# Side-chain swaps in a nanobody against dihydrofolate reductase

Target, dihydrofolate reductase: MAHVIGDRVRTLVDAPAGWPGAASFPAGTEGTVSGLPVKPSTDYGVVLDGDPDQLPASYEPDEITAAD

Starting nanobody (VHH): QVQLQESGGGLVQPGGSLRLSCAASGFTFSDYAMYWVRQAPGEGREWVSVIFPGGDLTYYADSVKGRFTIARDNVKNTLYLLMDSLKSDDTAVYYCAASQGWSPRRLGSAHWGQGTQVTVSS

The site combined target strand residues G35, Y44, G45 and S58 with loops carrying W19, L36, P40, D43, L55 and P56. Numbering is sequential along each chain and follows no antibody scheme.

In the starting design, W102 of the binder's CDR3 lay against target G35, L36, D43, Y44, G45, P56 and S58. Next to it, S103 formed backbone hydrogen bonds with target P56 and S58, while R105 rested on target A15 and L107 on target W19. Elsewhere, CDR1 D31 met target P40, CDR2 F52 met target P56, CDR2 Y59 covered target L55 and P56, and framework W47 lay against target W19 and L55.

None of these nanobodies was made or assayed, so all structures and binding effects are predictions. Each variant was compared with the baseline, the best design up to that point.

## Variant 1: L107->Y

For the L107->Y variant, the predicted strength of binding shrank. The CDR3 leucine had offered a compact nonpolar surface to target W19, and tyrosine substituted a longer, flat ring with a hydroxyl. The variant could not be placed reliably on the target, so no new contact explained the loss. The starting design remained the baseline.

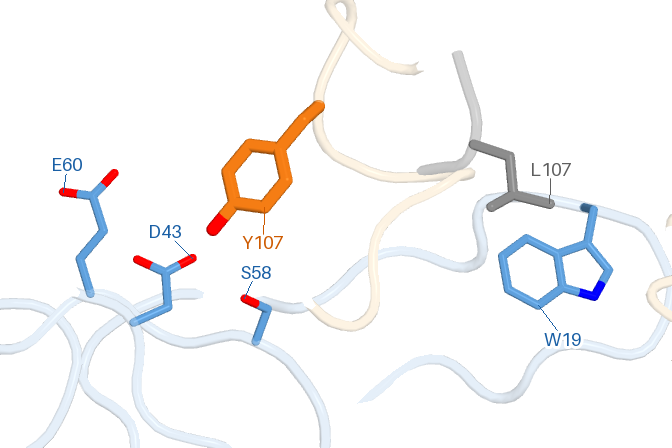
L107->Y is overlaid on the earlier pose, with the old side chain gray, the new one orange, and target W19, D43, S58 and E60 blue. The close-ups each come from a single predicted structure, whose polar contacts are dashed; only those that persist from model to model count as bonds in the text.

## Variant 2: Q100->L + W102->Y + S103->D + R106->S

These CDR3 swaps were predicted to impair binding severely. Q100 had only grazed target P40 and S41, and R106 target G18, whereas W102 and S103 had been closely engaged. No dependable complex emerged. Tyrosine may have covered too little of the tryptophan's footprint, and aspartate may have suited an already acidic target poorly, but neither effect was isolated.

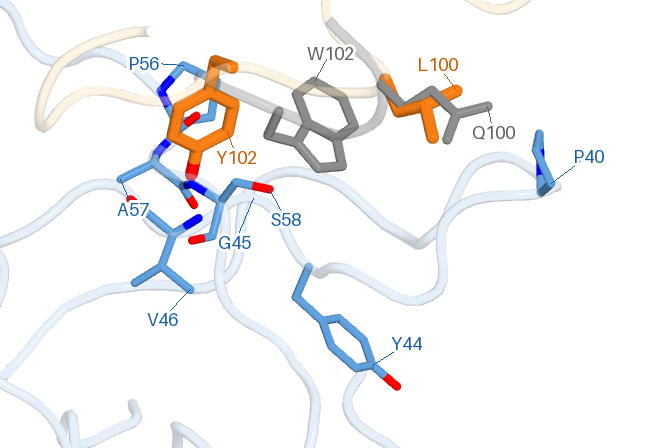
W102->Y and Q100->L are overlaid on the earlier pose near target P40, Y44, P56 and S58.

## Variant 3: P104->I

Against the target, the P104->I form was predicted to perform worse than the baseline. The CDR3 proline had made only glancing contact with target W19. Isoleucine offered more nonpolar surface but removed proline's restraint on the backbone. With the binding geometry uncertain, the cause stayed open.

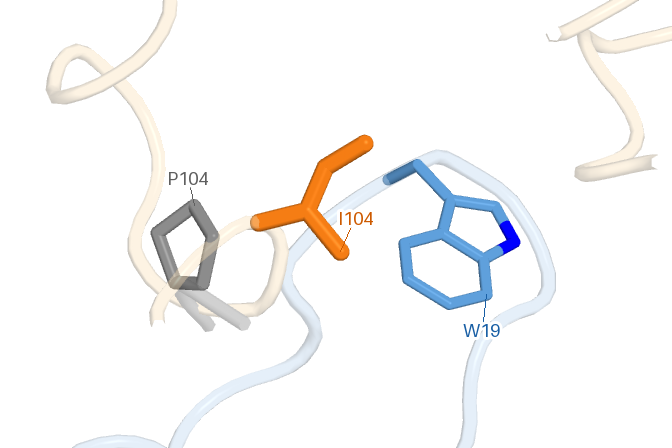
P104->I is shown beside target W19.

## Variant 4: Y59->V

For the Y59->V variant, modelled binding strength fell sharply. The CDR2 tyrosine had spanned target L55 and P56, a nonpolar stretch of loop well suited to an aromatic face. Valine was probably too short to cover both, though there was no trustworthy pose to confirm it.

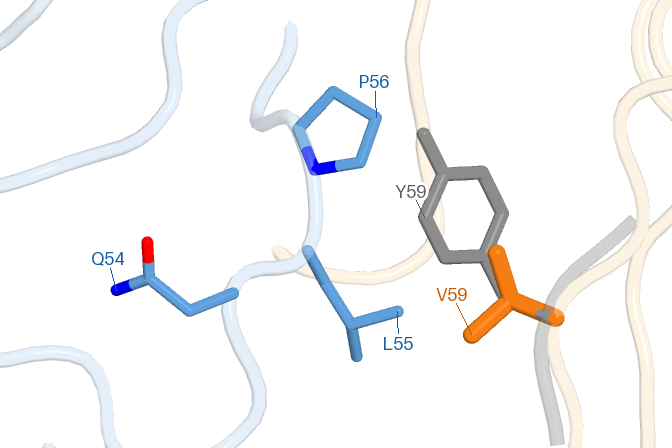
Y59->V is shown with target Q54, L55 and P56.

## Variant 5: A33->V + F52->M + S99->G + P104->R

This combination was computed to weaken binding greatly. Binder A33 in CDR1 and S99 in CDR3 had had no lasting target contact, F52 had leaned on target P56, and P104 had brushed target W19. The variant found no convincing placement. Gaining a glycine while losing a proline could have loosened CDR3, but no single swap could be blamed.

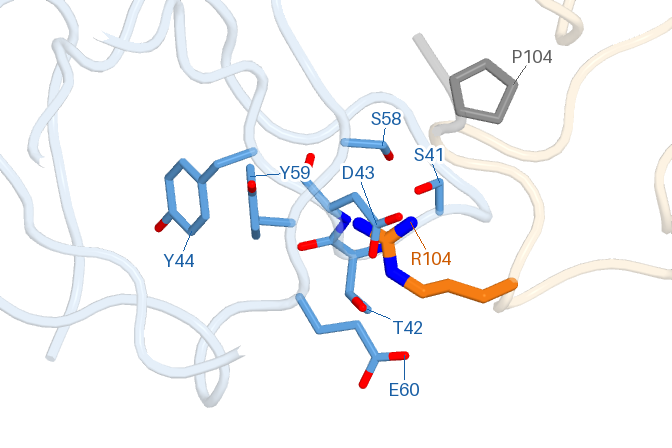
P104->R is overlaid on the earlier pose near target D43, Y44, S58 and E60.

## Variant 6: F52->Y + Q100->L + P104->I + R106->T

This form performed far better than the baseline in the predictions. Two marginal CDR3 contacts became firm, with L100 settling against target P40 and I104 against target W19. Y52 touched target P56 more lightly than phenylalanine had, and T106 skimmed target G18 as arginine had.

The unchanged binder S103 traded its backbone-to-backbone bonds with target P56 and S58 for contact with target A57 and a hydrogen bond to the S58 backbone. Binder R105 left target A15.

Matching aliphatic side chains to exposed proline and tryptophan rings plausibly helped. Yet P104->I alone had been unfavorable, so the credit belonged to the combination. All four swaps entered the baseline.

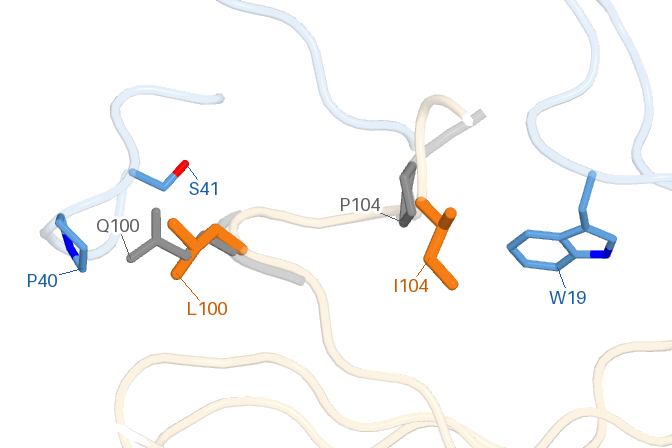
Q100->L and P104->I are shown with target W19, P40 and S41.

## Variant 7: S99->F

For the S99->F variant, the predicted strength of binding grew. Neither residue at this CDR3 position held a steady contact with the target, and binder I104 lost its close fit against target W19, so the contacts did not explain the gain. The ring may have supported the loop from within the nanobody. F99 was carried forward.

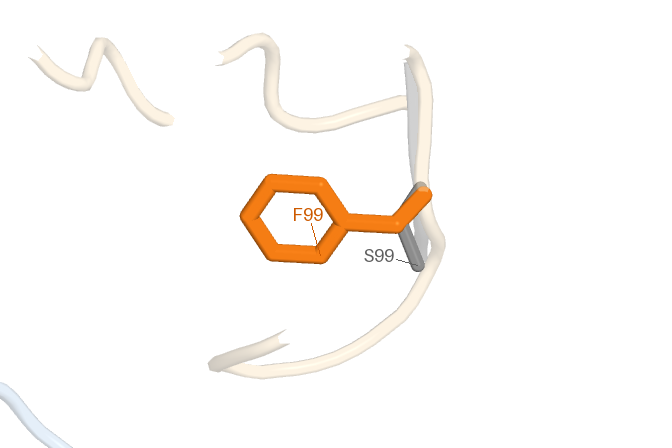
S99->F is shown with no target residue close enough to be drawn.

## Variant 8: D31->P + L100->K + G101->S + R105->K

These swaps were expected to impair binding heavily. In the baseline, binder D31 and L100 both met target P40, and G101 lay lightly against target S41, D43 and S58. Binder R105 by now hydrogen-bonded to the backbone of target S58 and formed a salt bridge with target E63.

The new complex was unresolved. Lysine at 100 would put a charge beside a nonpolar ring, and at 105 it would keep the charge but lose arginine's broad hydrogen-bonding group. Either might have contributed.

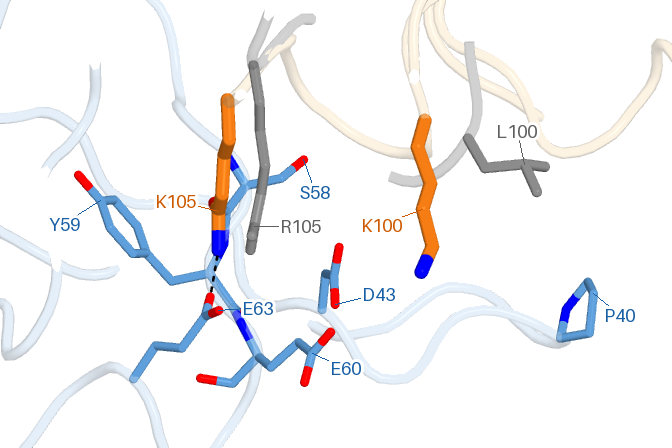
R105->K and L100->K are shown with target P40, D43, S58 and E63.

## Variant 9: W102->H

The W102->H form was modelled to bind far worse than the baseline. Tryptophan had covered the target surface around G35, Y44, G45 and S58, with hydrogen bonds to the backbone of target L36 and D43. Histidine gave no reliable pose. It retained a ring nitrogen able to donate a hydrogen bond, which suggested that the indole's size and reach mattered.

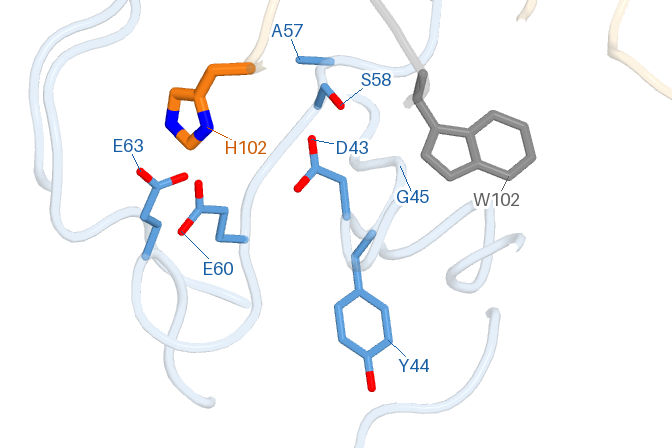
W102->H is overlaid on the earlier pose near target D43, Y44, G45 and S58.

## Variant 10: Y59->A

For the Y59->A variant, computed binding strength dropped steeply. Alanine in CDR2 still reached target L55 but no longer P56, and binder D31 lost target P40. Together with the valine result, this suggested that the position needed a side chain large enough to span both L55 and P56 of the target.

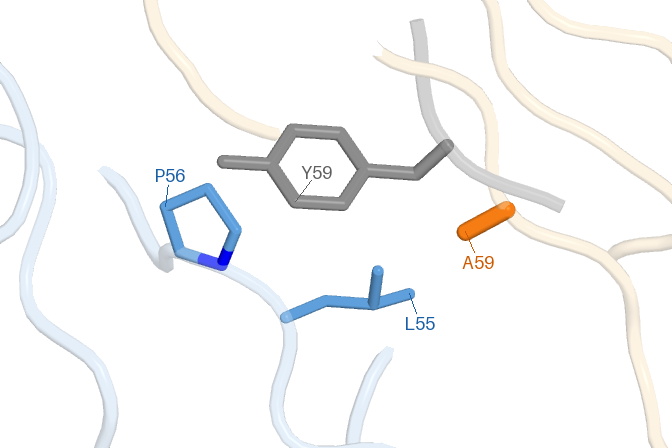
Y59->A is shown with target L55 and P56.

## Variant 11: A33->V + Y52->Q + L100->Y + T106->N

This set was predicted to damage binding badly. Of the binder residues replaced, only L100 had held a firm contact, with target P40. Y52 had grazed target P56, T106 had brushed target A17 and G18, and A33 had had no steady partner. Extra bulk at 33 or 100 might have crowded the loops, but without a credible complex the loss went unexplained.

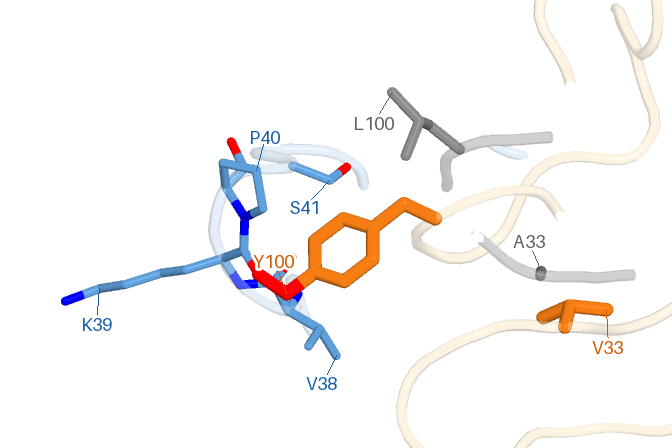
L100->Y and A33->V are shown with target V38, K39, P40 and S41.

## Variant 12: Y35->K

Against the target, the Y35->K form was expected to perform far worse than the baseline. The CDR1 tyrosine had only brushed target L55. Lysine found no lasting partner, and the nanobody shifted. Binder P53 picked up target V38, while R105 gained target W19 and a salt bridge to target D51 but lost its bond to the target S58 backbone. Binder W47 parted from target D53, and S103 from target A57.

The tyrosine seemed to support the overall binding geometry, and a new salt bridge did not make up for disturbing it.

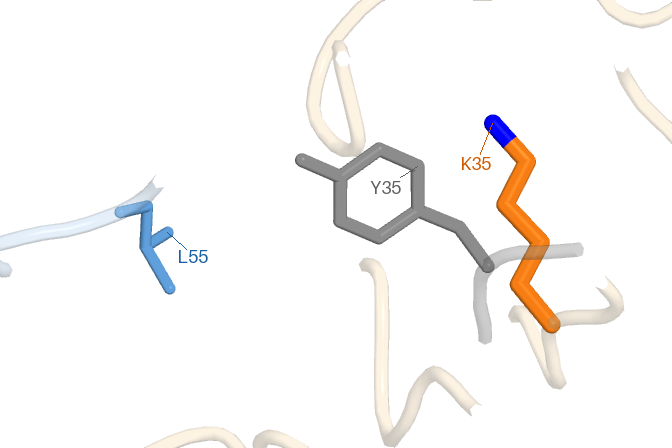
Y35->K is shown beside target L55.

## Variant 13: G101->L

For the G101->L variant, predicted binding strength shrank drastically. The CDR3 glycine had sat just before W102, in faint contact with target S41, D43 and S58. Leucine left the placement uncertain. It may have been too bulky for this polar spot, or unable to adopt the backbone shape that glycine allowed.

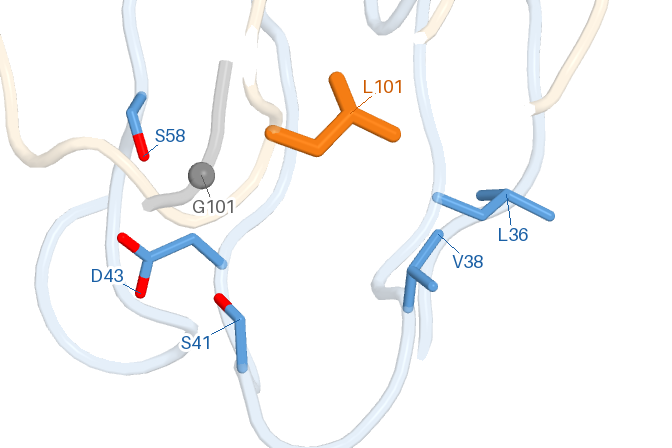
G101->L is shown with target L36, V38, S41, D43 and S58.

## Variant 14: A33->S + Y52->F + L100->F + T106->N

These swaps were computed to impair binding greatly. Binder F52 regained close contact with target P56, and F100 reached both P40 and S41 of the target. N106 lost threonine's light touch on target A17 and G18, while S33, like alanine, had no steady partner.

Binder S103 moved toward target L55 and P56, bonding to the P56 backbone and giving up target A57 and its bond to the S58 backbone. This partly reversed the change seen in variant 6, hinting that the seating of CDR3 mattered more than added aromatic contact.

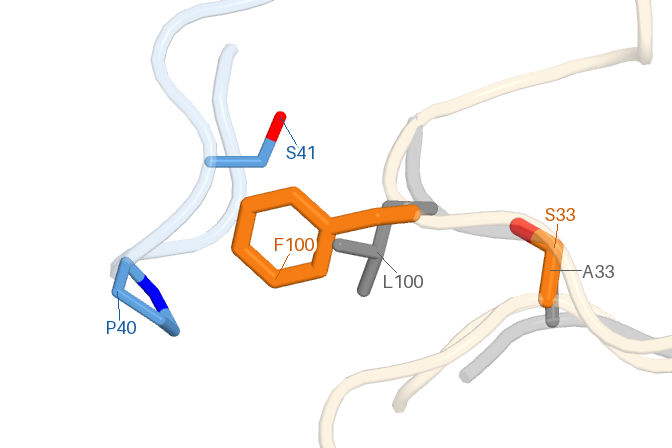
L100->F and A33->S are shown with target P40 and S41.

## Variant 15: W102->Q

The W102->Q form fared far worse than the baseline in the predictions. Glutamine could in principle replace a hydrogen bond to the target backbone, but it had no broad ring to lay across target G35, Y44 and G45. As with histidine, no dependable pose resulted, again pointing to a need for the whole indole.

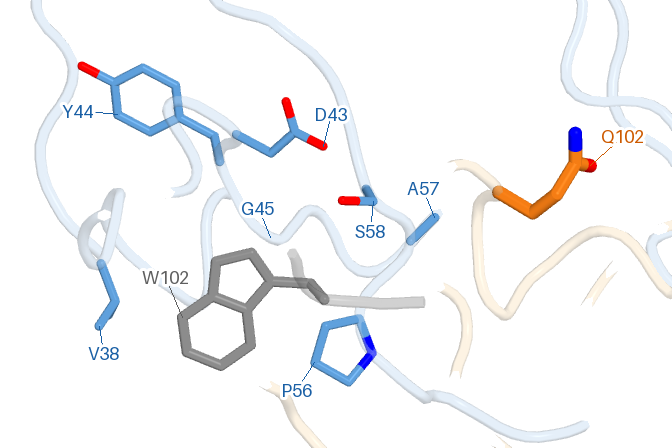
W102->Q is overlaid on the earlier pose near target D43, Y44, G45, P56 and S58.

## Variant 16: Y52->W + W102->N + R105->N + L107->V

For this variant, expected binding strength fell a long way. The swaps removed the binder's central indole and the charge paired with target E63, shortened the side chain on target W19, and enlarged the one near target P56. The complex could not be modelled with confidence. Losing W102 was a likely contributor, given the single swaps there, but the shares could not be separated.

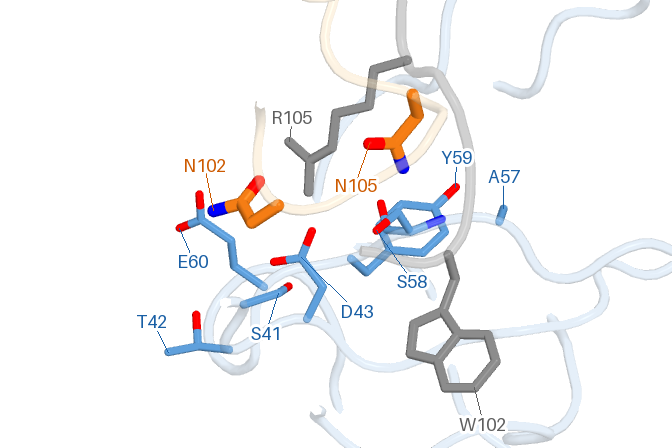
W102->N and R105->N are overlaid on the earlier pose near target D43, A57, S58 and E60.

## Variant 17: L107->Y

L107->Y was predicted to improve binding. Tyrosine kept leucine's contact with target W19, and its backbone gained a hydrogen bond to the backbone of target G18. The same swap had been unfavorable in the starting design, so the intervening changes may have positioned CDR3 to accommodate the ring. Y107 was kept.

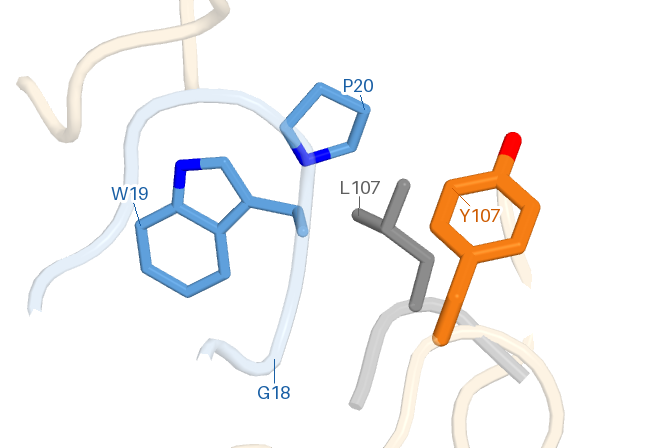
L107->Y is shown with target G18, W19 and P20.

## The final design

The best design was variant 17, carrying F52->Y + S99->F + Q100->L + P104->I + R106->T + L107->Y. It was predicted to bind far better than the start, and its interface was modelled with confidence.

Final nanobody: QVQLQESGGGLVQPGGSLRLSCAASGFTFSDYAMYWVRQAPGEGREWVSVIYPGGDLTYYADSVKGRFTIARDNVKNTLYLLMDSLKSDDTAVYYCAAFLGWSIRTYGSAHWGQGTQVTVSS

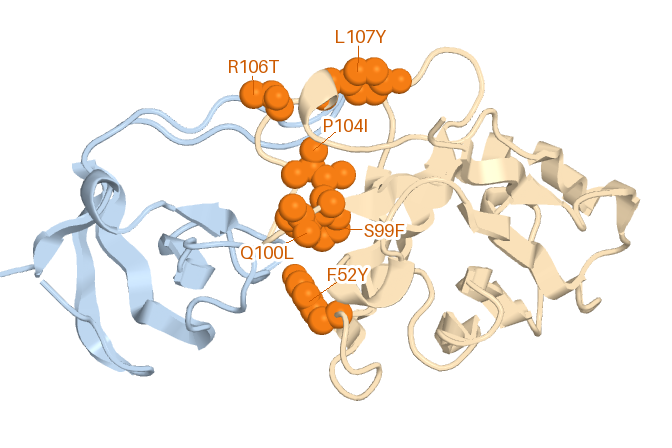
The final complex is shown with the target pale blue, the binder pale orange, and side chains that differ from the start as orange spheres.

## What this target wants from a binder

The predictions favored a tryptophan at binder position 102, spread over the target surface around G35, Y44 and G45 and hydrogen-bonded to the backbone of target L36. Around it, the best design kept a glycine at 101, a serine at 103 bonded to target S58, and an arginine at 105 paired with target E63, although the last two were never varied alone.

They also favored nonpolar or aromatic cover for the target's loops. Binder Y59 spanned target L55 and P56, and L100 joined D31 against target P40. Target W19 was surrounded by binder Y35, I104 and Y107, along with framework V37, R45, W47 and W112. Phenylalanine at 99 helped without any steady target contact.

The changes to avoid, by these predictions, were smaller side chains at binder positions 102 and 59, bulk at 101, and lysine at 35. Added contacts did not always mean better predicted binding, and tyrosine at 107 was favored only alongside the other retained swaps.